Changing a minibinder against a Nocardioides methyltransferase

The target is a class I SAM-dependent methyltransferase from Nocardioides, possibly just one domain of it.

Target sequence: MTGWRRGSDVSDTWRLDHPWATVYTFGMRHRLLAGAVGRVAFGTDLAGMYDAIAAIRDVPAGGTVLDVPCGGGVALSGLVGAPPLRYVAVDIAPAMLRRTARMAARLGVVVETLEADVAALPLQDRSVDLCLSLTGLHCFPDPRAAVRELARVSRDRIALTWLRSDAGLRYRPILAAGRAADLVGRSATADEVGGWLAEAGFDVTVQVDGSFGYAQARRG

Starting binder sequence: MDDDSDGGRGRRAALRRILRGVFERIMDSVKRDFRNHPNYDPEEQEEILREFREAFEAFLRAI

Predicted complex (target, then binder):
Amino acid sequence: MTGWRRGSDVSDTWRLDHPWATVYTFGMRHRLLAGAVGRVAFGTDLAGMYDAIAAIRDVPAGGTVLDVPCGGGVALSGLVGAPPLRYVAVDIAPAMLRRTARMAARLGVVVETLEADVAALPLQDRSVDLCLSLTGLHCFPDPRAAVRELARVSRDRIALTWLRSDAGLRYRPILAAGRAADLVGRSATADEVGGWLAEAGFDVTVQVDGSFGYAQARRG
Amino acid sequence: MDDDSDGGRGRRAALRRILRGVFERIMDSVKRDFRNHPNYDPEEQEEILREFREAFEAFLRAI
């Protein structure tokens, strides 16, 4: 038996509507609770994630936003009051797509849901104005392939928020717990993500806060 | 796929204890925030805390 903790195990966990999905979705619905989780468990105020969500409003009317993995619709608040946009919410887990659709209905916003693997998006090259991947990269079986696909489909911007693979000693227990629960895969360092985006032709800024990385990239 | 040996059971138990410790610190932080932001009524506060604890306990049972 090889690959005991391979990224495919993480994907399977999320596909089965794991009880963590309920914890995650509930926690992210309440901003006060998300703040406490960020501070206590991850050493971050999540400001970079909220900045990425706010960037949705800067996409020109008629533009396209990709949200992968969409989770339970964490980023959908950025559509409230935004210009008319095509918003494509992607996840490999049908349960998370259903949660996203319910959140969209609650907020009165329109989204397209799409079940797909981030490593093989059914989208054309440079068809997306803003690619968002919020708290997702550490869940993808192949984070480099994911970044490559996001770079392929983006014509302008990419914003990533993720739990770094090189988070310091202080965060080892929570990383170990996430890996033991098959919620966290290989992930990536801040330098790796910056490098992959630069290789793909993007001008990238990466900031580190606690155990999290926040990348903002714009096609050069 | 899970490690069911005595060492594996011991490690899972230790990880559950760590996760519970982190969870209780989060709950304490949320309670402090409620005291500092009085725009939540007490019934809503209890609902948020109860629902989050229920979700967490379900997660612990699954691992």
């Amino acid at each position: 038996m090889t690959g005991w903790r391979r990224g495919s195990d993480v994907s399977d966990t999320w596909r089965l509507d794991h009880p963590w999905a309920t914890v995650y979705t509930f926690g992210m619905r309440h901003r006060l609770l998300a703040g406490a989780v960020g501070r206590v468990a991850f050493g971050t105020d999540l400001a970079g994630m909220y900045d990425a969500i706010a960037a949705i409003r800067d996409v020109p009317a008629g533009g396209t936003v990709l949200d992968v993995p969409c989770g339970g619709g964490v980023a959908l608040s950025g559509l409230v009051g935004a210009p008319p946009l095509r918003y494509v919410a992607v996840d490999i887990a049908p349960a998370m797509l259903r949660r996203t659709a319910r959140m969209a209905a609650r907020l009165g916003v329109v989204v397209e849901t799409l079940e797909a693997d981030v490593a093989a998006l059914p989208l054309q090259d440079r068809s997306v104005d803003l690619c968002l991947s919020l708290t997702g990269l550490h869940c993808f079986p192949d984070p480099r392939a994911a970044v490559r696909e996001l770079a392929r489909v983006s014509r302008d911007r990419i914003a990533l928020t993720w739990l770094r693979s090189d988070a310091g000693l202080r965060y080892r227990p929570i990383l170990a717990a996430g890996r033991a629960a098959d919620l966290v895969g290989r992930s990536a360092t801040a330098d790796e993500v910056g490098g992959w985006l630069a290789e793909a032709g993007f001008d990238v800024t990466v900031q580190v806060d606690g155990s999290f990385g926040y990348a903002q990239a714009r096609r050069g | 796929m899970d490690d069911d040996s005595d060492g594996g059971r011991g490690r899972r138990a230790a990880l559950r204890r760590i996760l519970r410790g982190v969870f209780e610190r989060i709950m304490d932080s949320v309670k402090r925030d409620f005291r500092n932001h009085p725009n939540y009524d007490p019934e809503e506060q209890e609902e948020i805390l109860r629902e989050f604890r229920e979700a967490f306990e379900a997660f612990l049972r699954a691992i």

All structures and binding effects described here come from computer prediction, with no laboratory test behind them.

The starting binder is the first template, the best design so far on which each mutant is built. What does V30A do, given that V30, in the binder's first helix, rests against target L33? The mutant is predicted to bind more tightly and becomes the template. A30 only grazes target L33 and A36, while binder A55 gains contact with target T22 and binder D33 loses contact with target L32. The smaller side chain may let the helices settle differently.

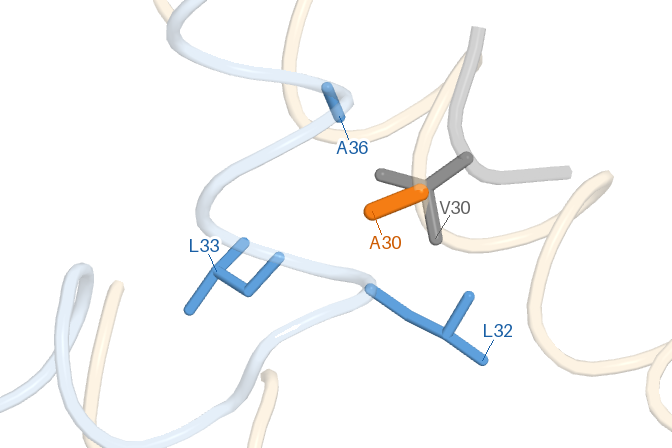
V30A near target L32, L33 and A36, with the old side chain gray, the new one orange and target residues blue. Here and below, any dashes link polar atoms that lie close in one sampled model; the description keeps to bonds found in a majority of the models.

What follows from I48T, E51L, F52V and A55T, all in the second helix? I48 touches target F26 and H30, E51 touches F26, F52 covers V23, F26, G27 and L33, and A55 meets T22 and V23. These changes are expected to reduce affinity sharply and are dropped. No reliable complex emerges. Shrinking two large nonpolar side chains probably strips this patch of its packing, though no single change can be blamed.

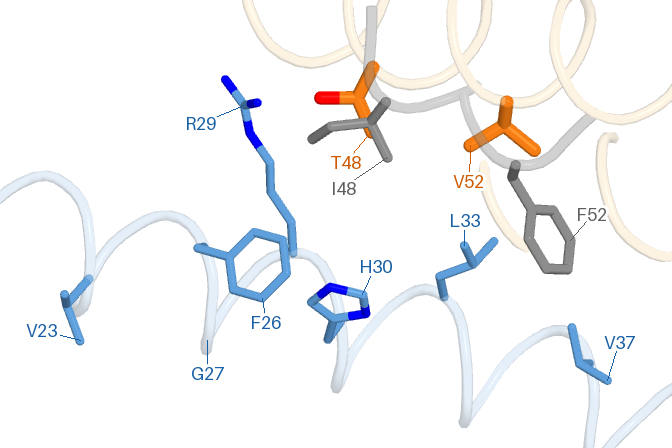
F52V and I48T near target V23, F26, G27, H30 and L33.

How does the binder fare with L19F, F34N, E51K and I63L? The original residues lie against target A177, L32, F26 and A181, respectively. It is predicted to bind far more weakly, so the template stays. With no dependable placement, the cause is uncertain: F19 may crowd a snug site, or polar N34 may be a poor partner for a leucine.

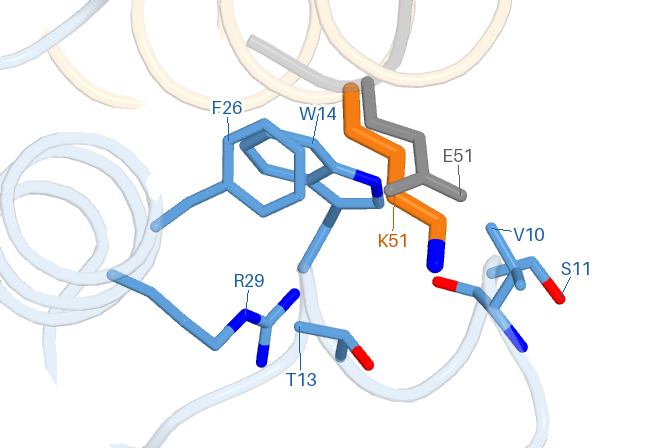
E51K overlaid on the template's pose, near target W14, F26 and R29.

Consider L15H, F52R, E54N and F59L. Binder L15 skims target P173 and A176, F52 fills the patch around F26, E54 has no lasting contact, and F59 nestles among P19, W20, A181 and L183. What is the effect? A large loss of affinity is expected, and the mutant is set aside. Its position on the target is unresolved. Putting charged arginine into a nonpolar patch is a plausible cause, among several.

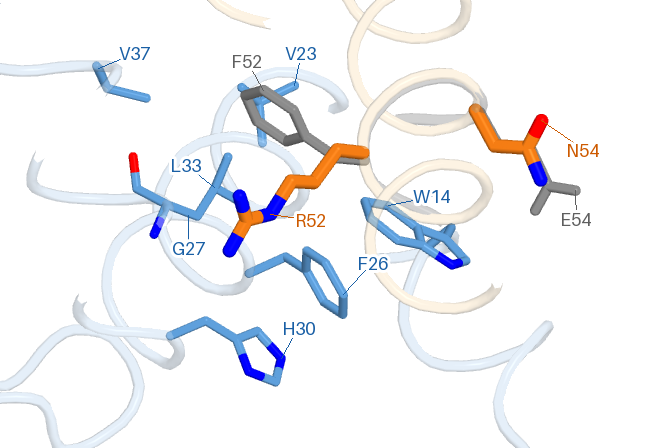
F52R and E54N overlaid on the template's pose, near target W14, V23, F26 and L33.

What about A30N, E51R, E54D and A58L? A30 lightly touches target L33 and A36, E51 leans on F26, E54 has no regular partner, and A58 brushes P19. This mutant is predicted to bind much more weakly and is not kept. There is no trustworthy structure to explain why, but enlarging two alanines at the target's surface could prevent a close approach.

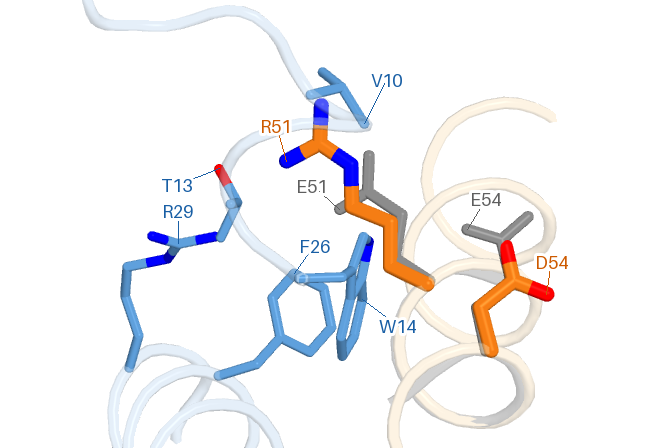
E51R and E54D overlaid on the template's pose, near target W14, F26 and R29.

Where do L15F, E47R, E54R and F59V lead? L15 skims target P173 and A176, neither glutamate has a persistent contact, and F59 touches P19, W20, A181 and L183. They are expected to reduce affinity, leaving the template in place. F15 reaches target A177 and A180, and the arginines find no partners. V59 keeps P19 and W20 but loses A181 and L183, suggesting that valine is too short to span this site.

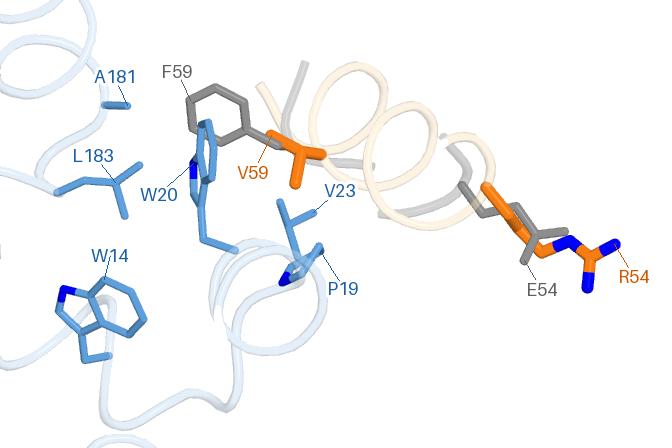
F59V and E54R near target W14, P19, W20, A181 and L183.

How do I18V, R25M, E51K and F59Y compare with the template? The original residues meet target P173, V40, F26 and the pocket beside W20, respectively. Binding is predicted to be far weaker, and the changes are discarded. M25 and K51 keep the old contacts, but V18 loses its hold on P173. Y59 touches target H18, P19 and W20 while losing A181 and L183, perhaps because its hydroxyl fits poorly there. Either loss could contribute.

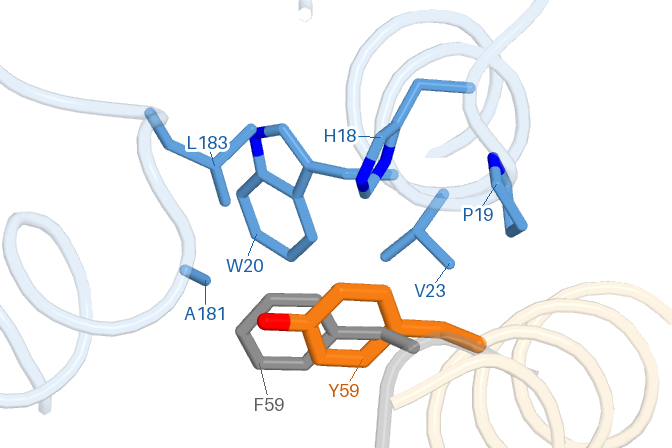
F59Y near target H18, P19, W20, A181 and L183.

What does A62R do alone, where the alanine near the end of the second helix touches target P19? Predicted affinity is essentially unchanged, and the template is retained. R62 has no steady partner, and binder A55 loses target T22. These contacts appear to be dispensable.

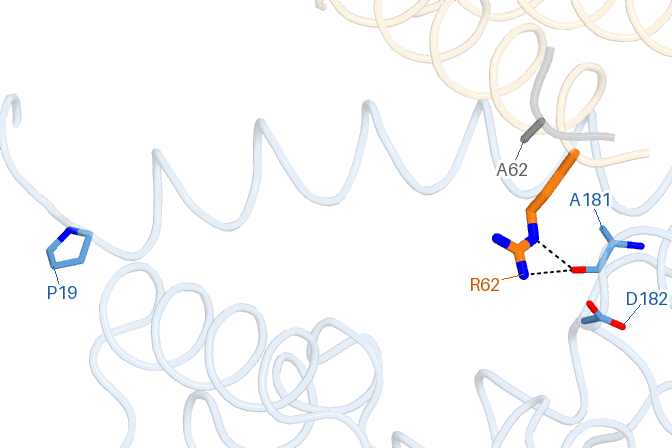
A62R near target P19, A181 and D182.

And P42E, at the start of the second helix, where the proline makes no regular contact with the target? The mutant is predicted to bind about as tightly as the template and is not adopted. E42 also stays clear of the target, which probably explains the tolerance, although binder Y40 picks up a contact with target L32.

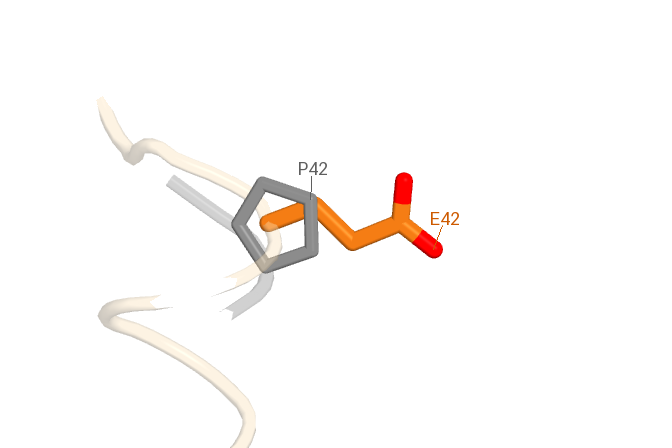
P42E, with no target residue close enough to draw.

Binder S29, in the first helix, forms a hydrogen bond with target R39. What happens with S29D? The change is expected to reduce affinity and is rejected. D29 makes a salt bridge with R39 and presses against target A36 and V40, while binder R25 comes near the like-charged target R170. That repulsion, or the cost of holding a carboxylate against nonpolar residues, may outweigh the new bridge.

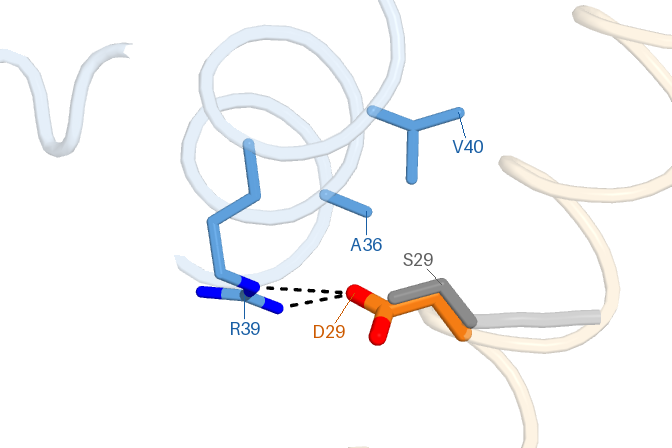
S29D near target A36, R39 and V40.

What comes of R25T, I26L, E47V and I63F? R25 lies on target V40, I26 fits against A36, V37 and V40, E47 has no stable contact, and I63 meets A181. The mutant is predicted to bind far more weakly and goes no further. It finds no convincing placement. Leucine's different branching might spoil the fit at position 26, but the other changes could equally be responsible.

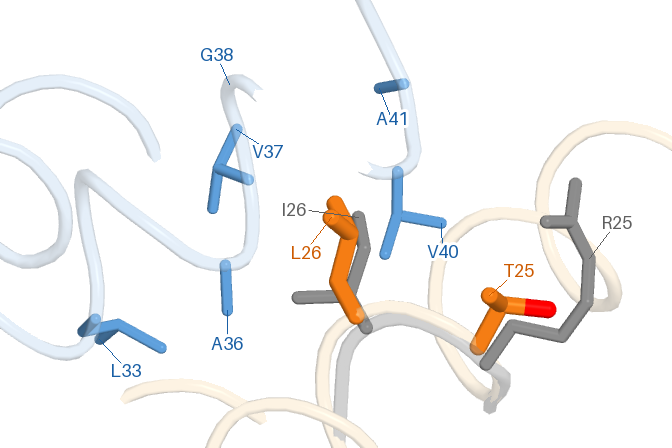
I26L and R25T overlaid on the template's pose, near target A36, V37, V40 and A41.

What is the effect of F52Q by itself, replacing the ring that covers target V23, F26, G27 and L33? This one change is expected to reduce affinity greatly, so F52 stays. No credible complex is obtained. A polar amide probably cannot replace a broad hydrophobic surface here, which also fits the results of the mutants containing F52V and F52R.

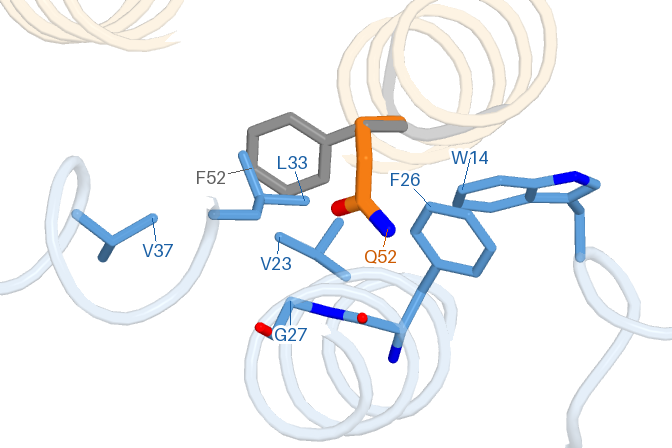
F52Q overlaid on the template's pose, near target V23, F26, G27 and L33.

How does E47D fare, at a second-helix position with no consistent target contact? It is expected to leave affinity much as it is, and the template stands. D47 likewise finds no partner, so the length of this acidic side chain seems to matter little.

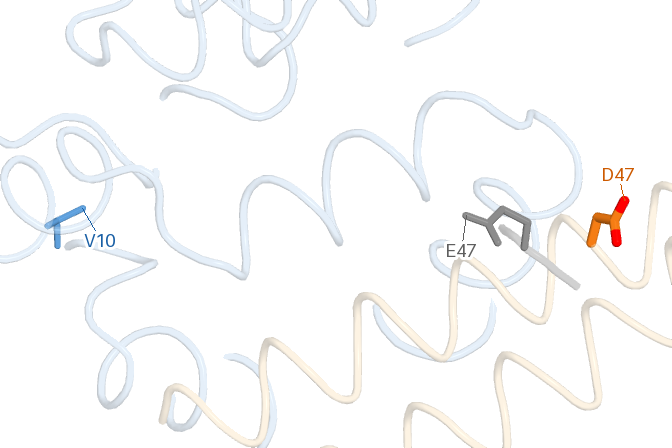
E47D near target V10.

What if L19N, F34V, I48Q and E51K are combined? L19 touches target A177, F34 touches L32, I48 meets F26 and H30, and E51 also lies on F26. Much weaker binding is predicted, and none of the changes is carried forward. The binder's placement is uncertain. Three hydrophobic residues become smaller or polar at once, which probably erodes packing along both helices.

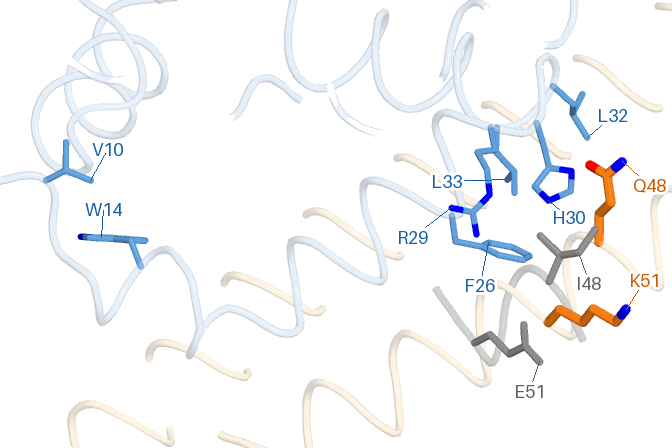
I48Q and E51K near target F26, R29, H30, L32 and L33.

What results from R11Y, V22I, H37A and A62R? R11 has no lasting contact, V22 in the first helix touches target A41, H37 in the connecting loop touches L32, and A62 meets P19. Together they are expected to enhance affinity, and this mutant becomes the template. Y11 grazes target A176, I22 keeps A41, A37 only brushes L32, and R62 lies against P19, while binder F52 loses target V23. Isoleucine may fill the space beside A41 better, but the contacts do not clearly explain the gain, and A62R alone made no appreciable difference.

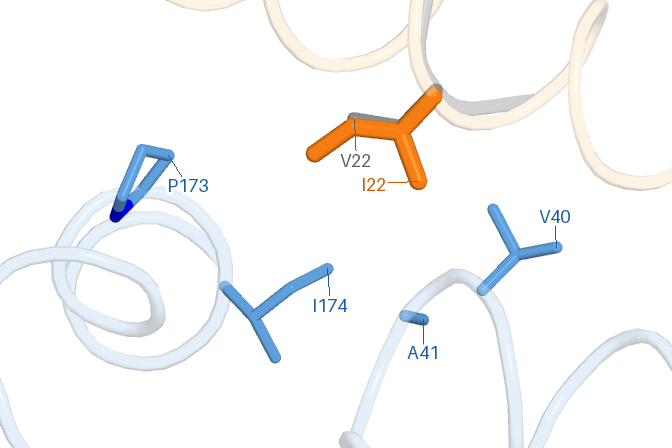
V22I near target V40, A41, P173 and I174.

With binder I22 resting on target A41, what does I22D do? The mutant is predicted to bind more weakly, so isoleucine remains. D22 loses A41 and makes only slight contact with target V40. Since both valine and isoleucine pack here, the site seems to favor a nonpolar side chain over a charged one.

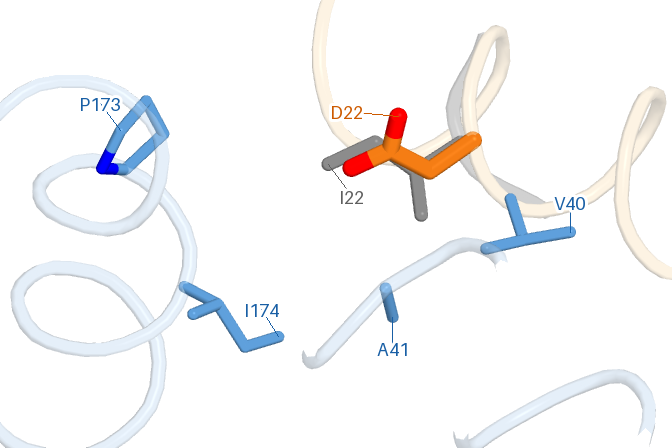
I22D near target V40, A41, P173 and I174.

How do Y11F, I48V, E51A and F56E play out? Y11 grazes target A176, I48 touches F26 and H30, E51 touches F26, and F56 skims V23. A steep reduction in affinity is expected, and the template is unchanged. No reliable arrangement of the two proteins is found. Trimming the side chains around F26 may contribute, as may a new charge at position 56 that could disturb the binder's own core.

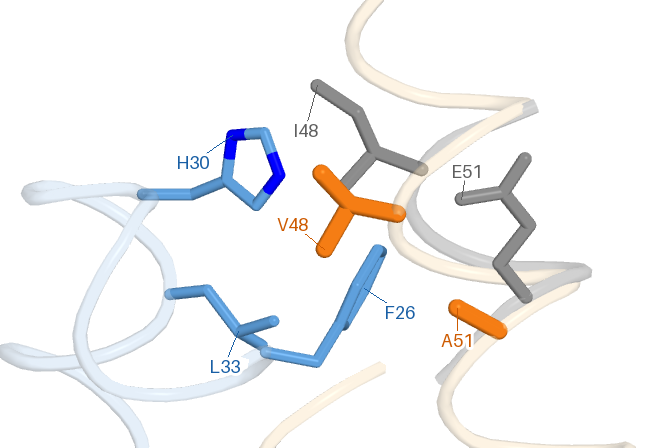
I48V and E51A overlaid on the template's pose, near target F26, H30 and L33.

What happens with Y11R, L15I, F23L and N36K? Y11 grazes target A176 and L15 rests on A177, while binder F23 and N36 have no steady target partners. The mutant is predicted to bind about as tightly as the template, which is kept. R11 loses the light contact, I15 still meets A177, and L23 and K36 stay off the target. Binder F52 gains target V23 and G27. Unless the changes offset one another, tyrosine at position 11 is not essential.

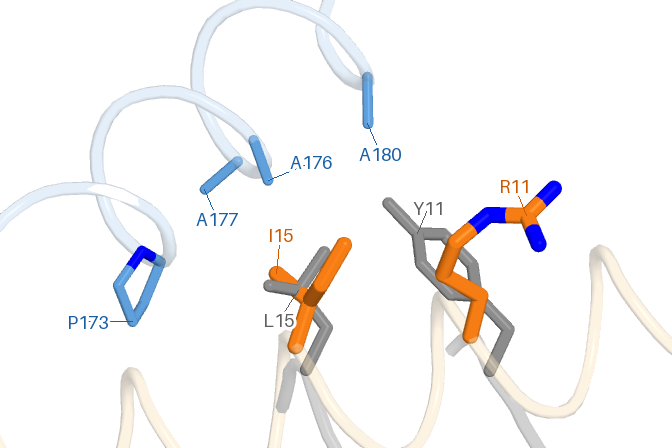
L15I and Y11R near target P173, A176, A177 and A180.

The best design overall carries V30A together with R11Y, V22I, H37A and A62R. It is predicted to bind far more tightly than the starting binder, and its interface is modelled with confidence.

Final binder sequence: MDDDSDGGRGYRAALRRILRGIFERIMDSAKRDFRNAPNYDPEEQEEILREFREAFEAFLRRI

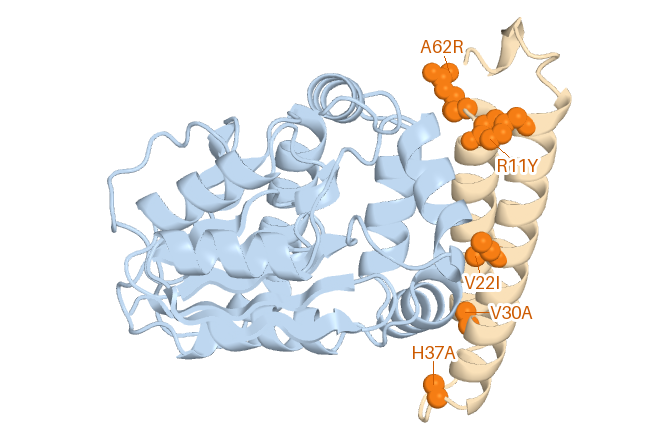
The whole final complex, with the target pale blue, the binder pale orange and side chains that differ from the start as orange spheres.

For this target, the predictions favor a largely hydrophobic face spread over two helices. On the binder's first helix, that means aliphatic side chains at 15, 18 and 19 against target P173 and A177, isoleucine at 22 against A41, and isoleucine at 26 against A36, V37 and V40. A small alanine is favored at 30, and F34 covers target L32. Binder S29 and D33 supply the polar contacts with target R39.

On the second helix, the clearest preference is for phenylalanine at 52, against target F26, L33 and V37. Binder I48 and E51 also lie on F26, A55 meets V23, and F59 spans the site formed by H18, W20, A181 and L183. These are worth preserving, although they were changed only in groups. Positions 42, 47 and 62 tolerate the single changes tried. The predictions argue against a polar residue at 52, aspartate at 22 or 29, and replacing several packing residues at once.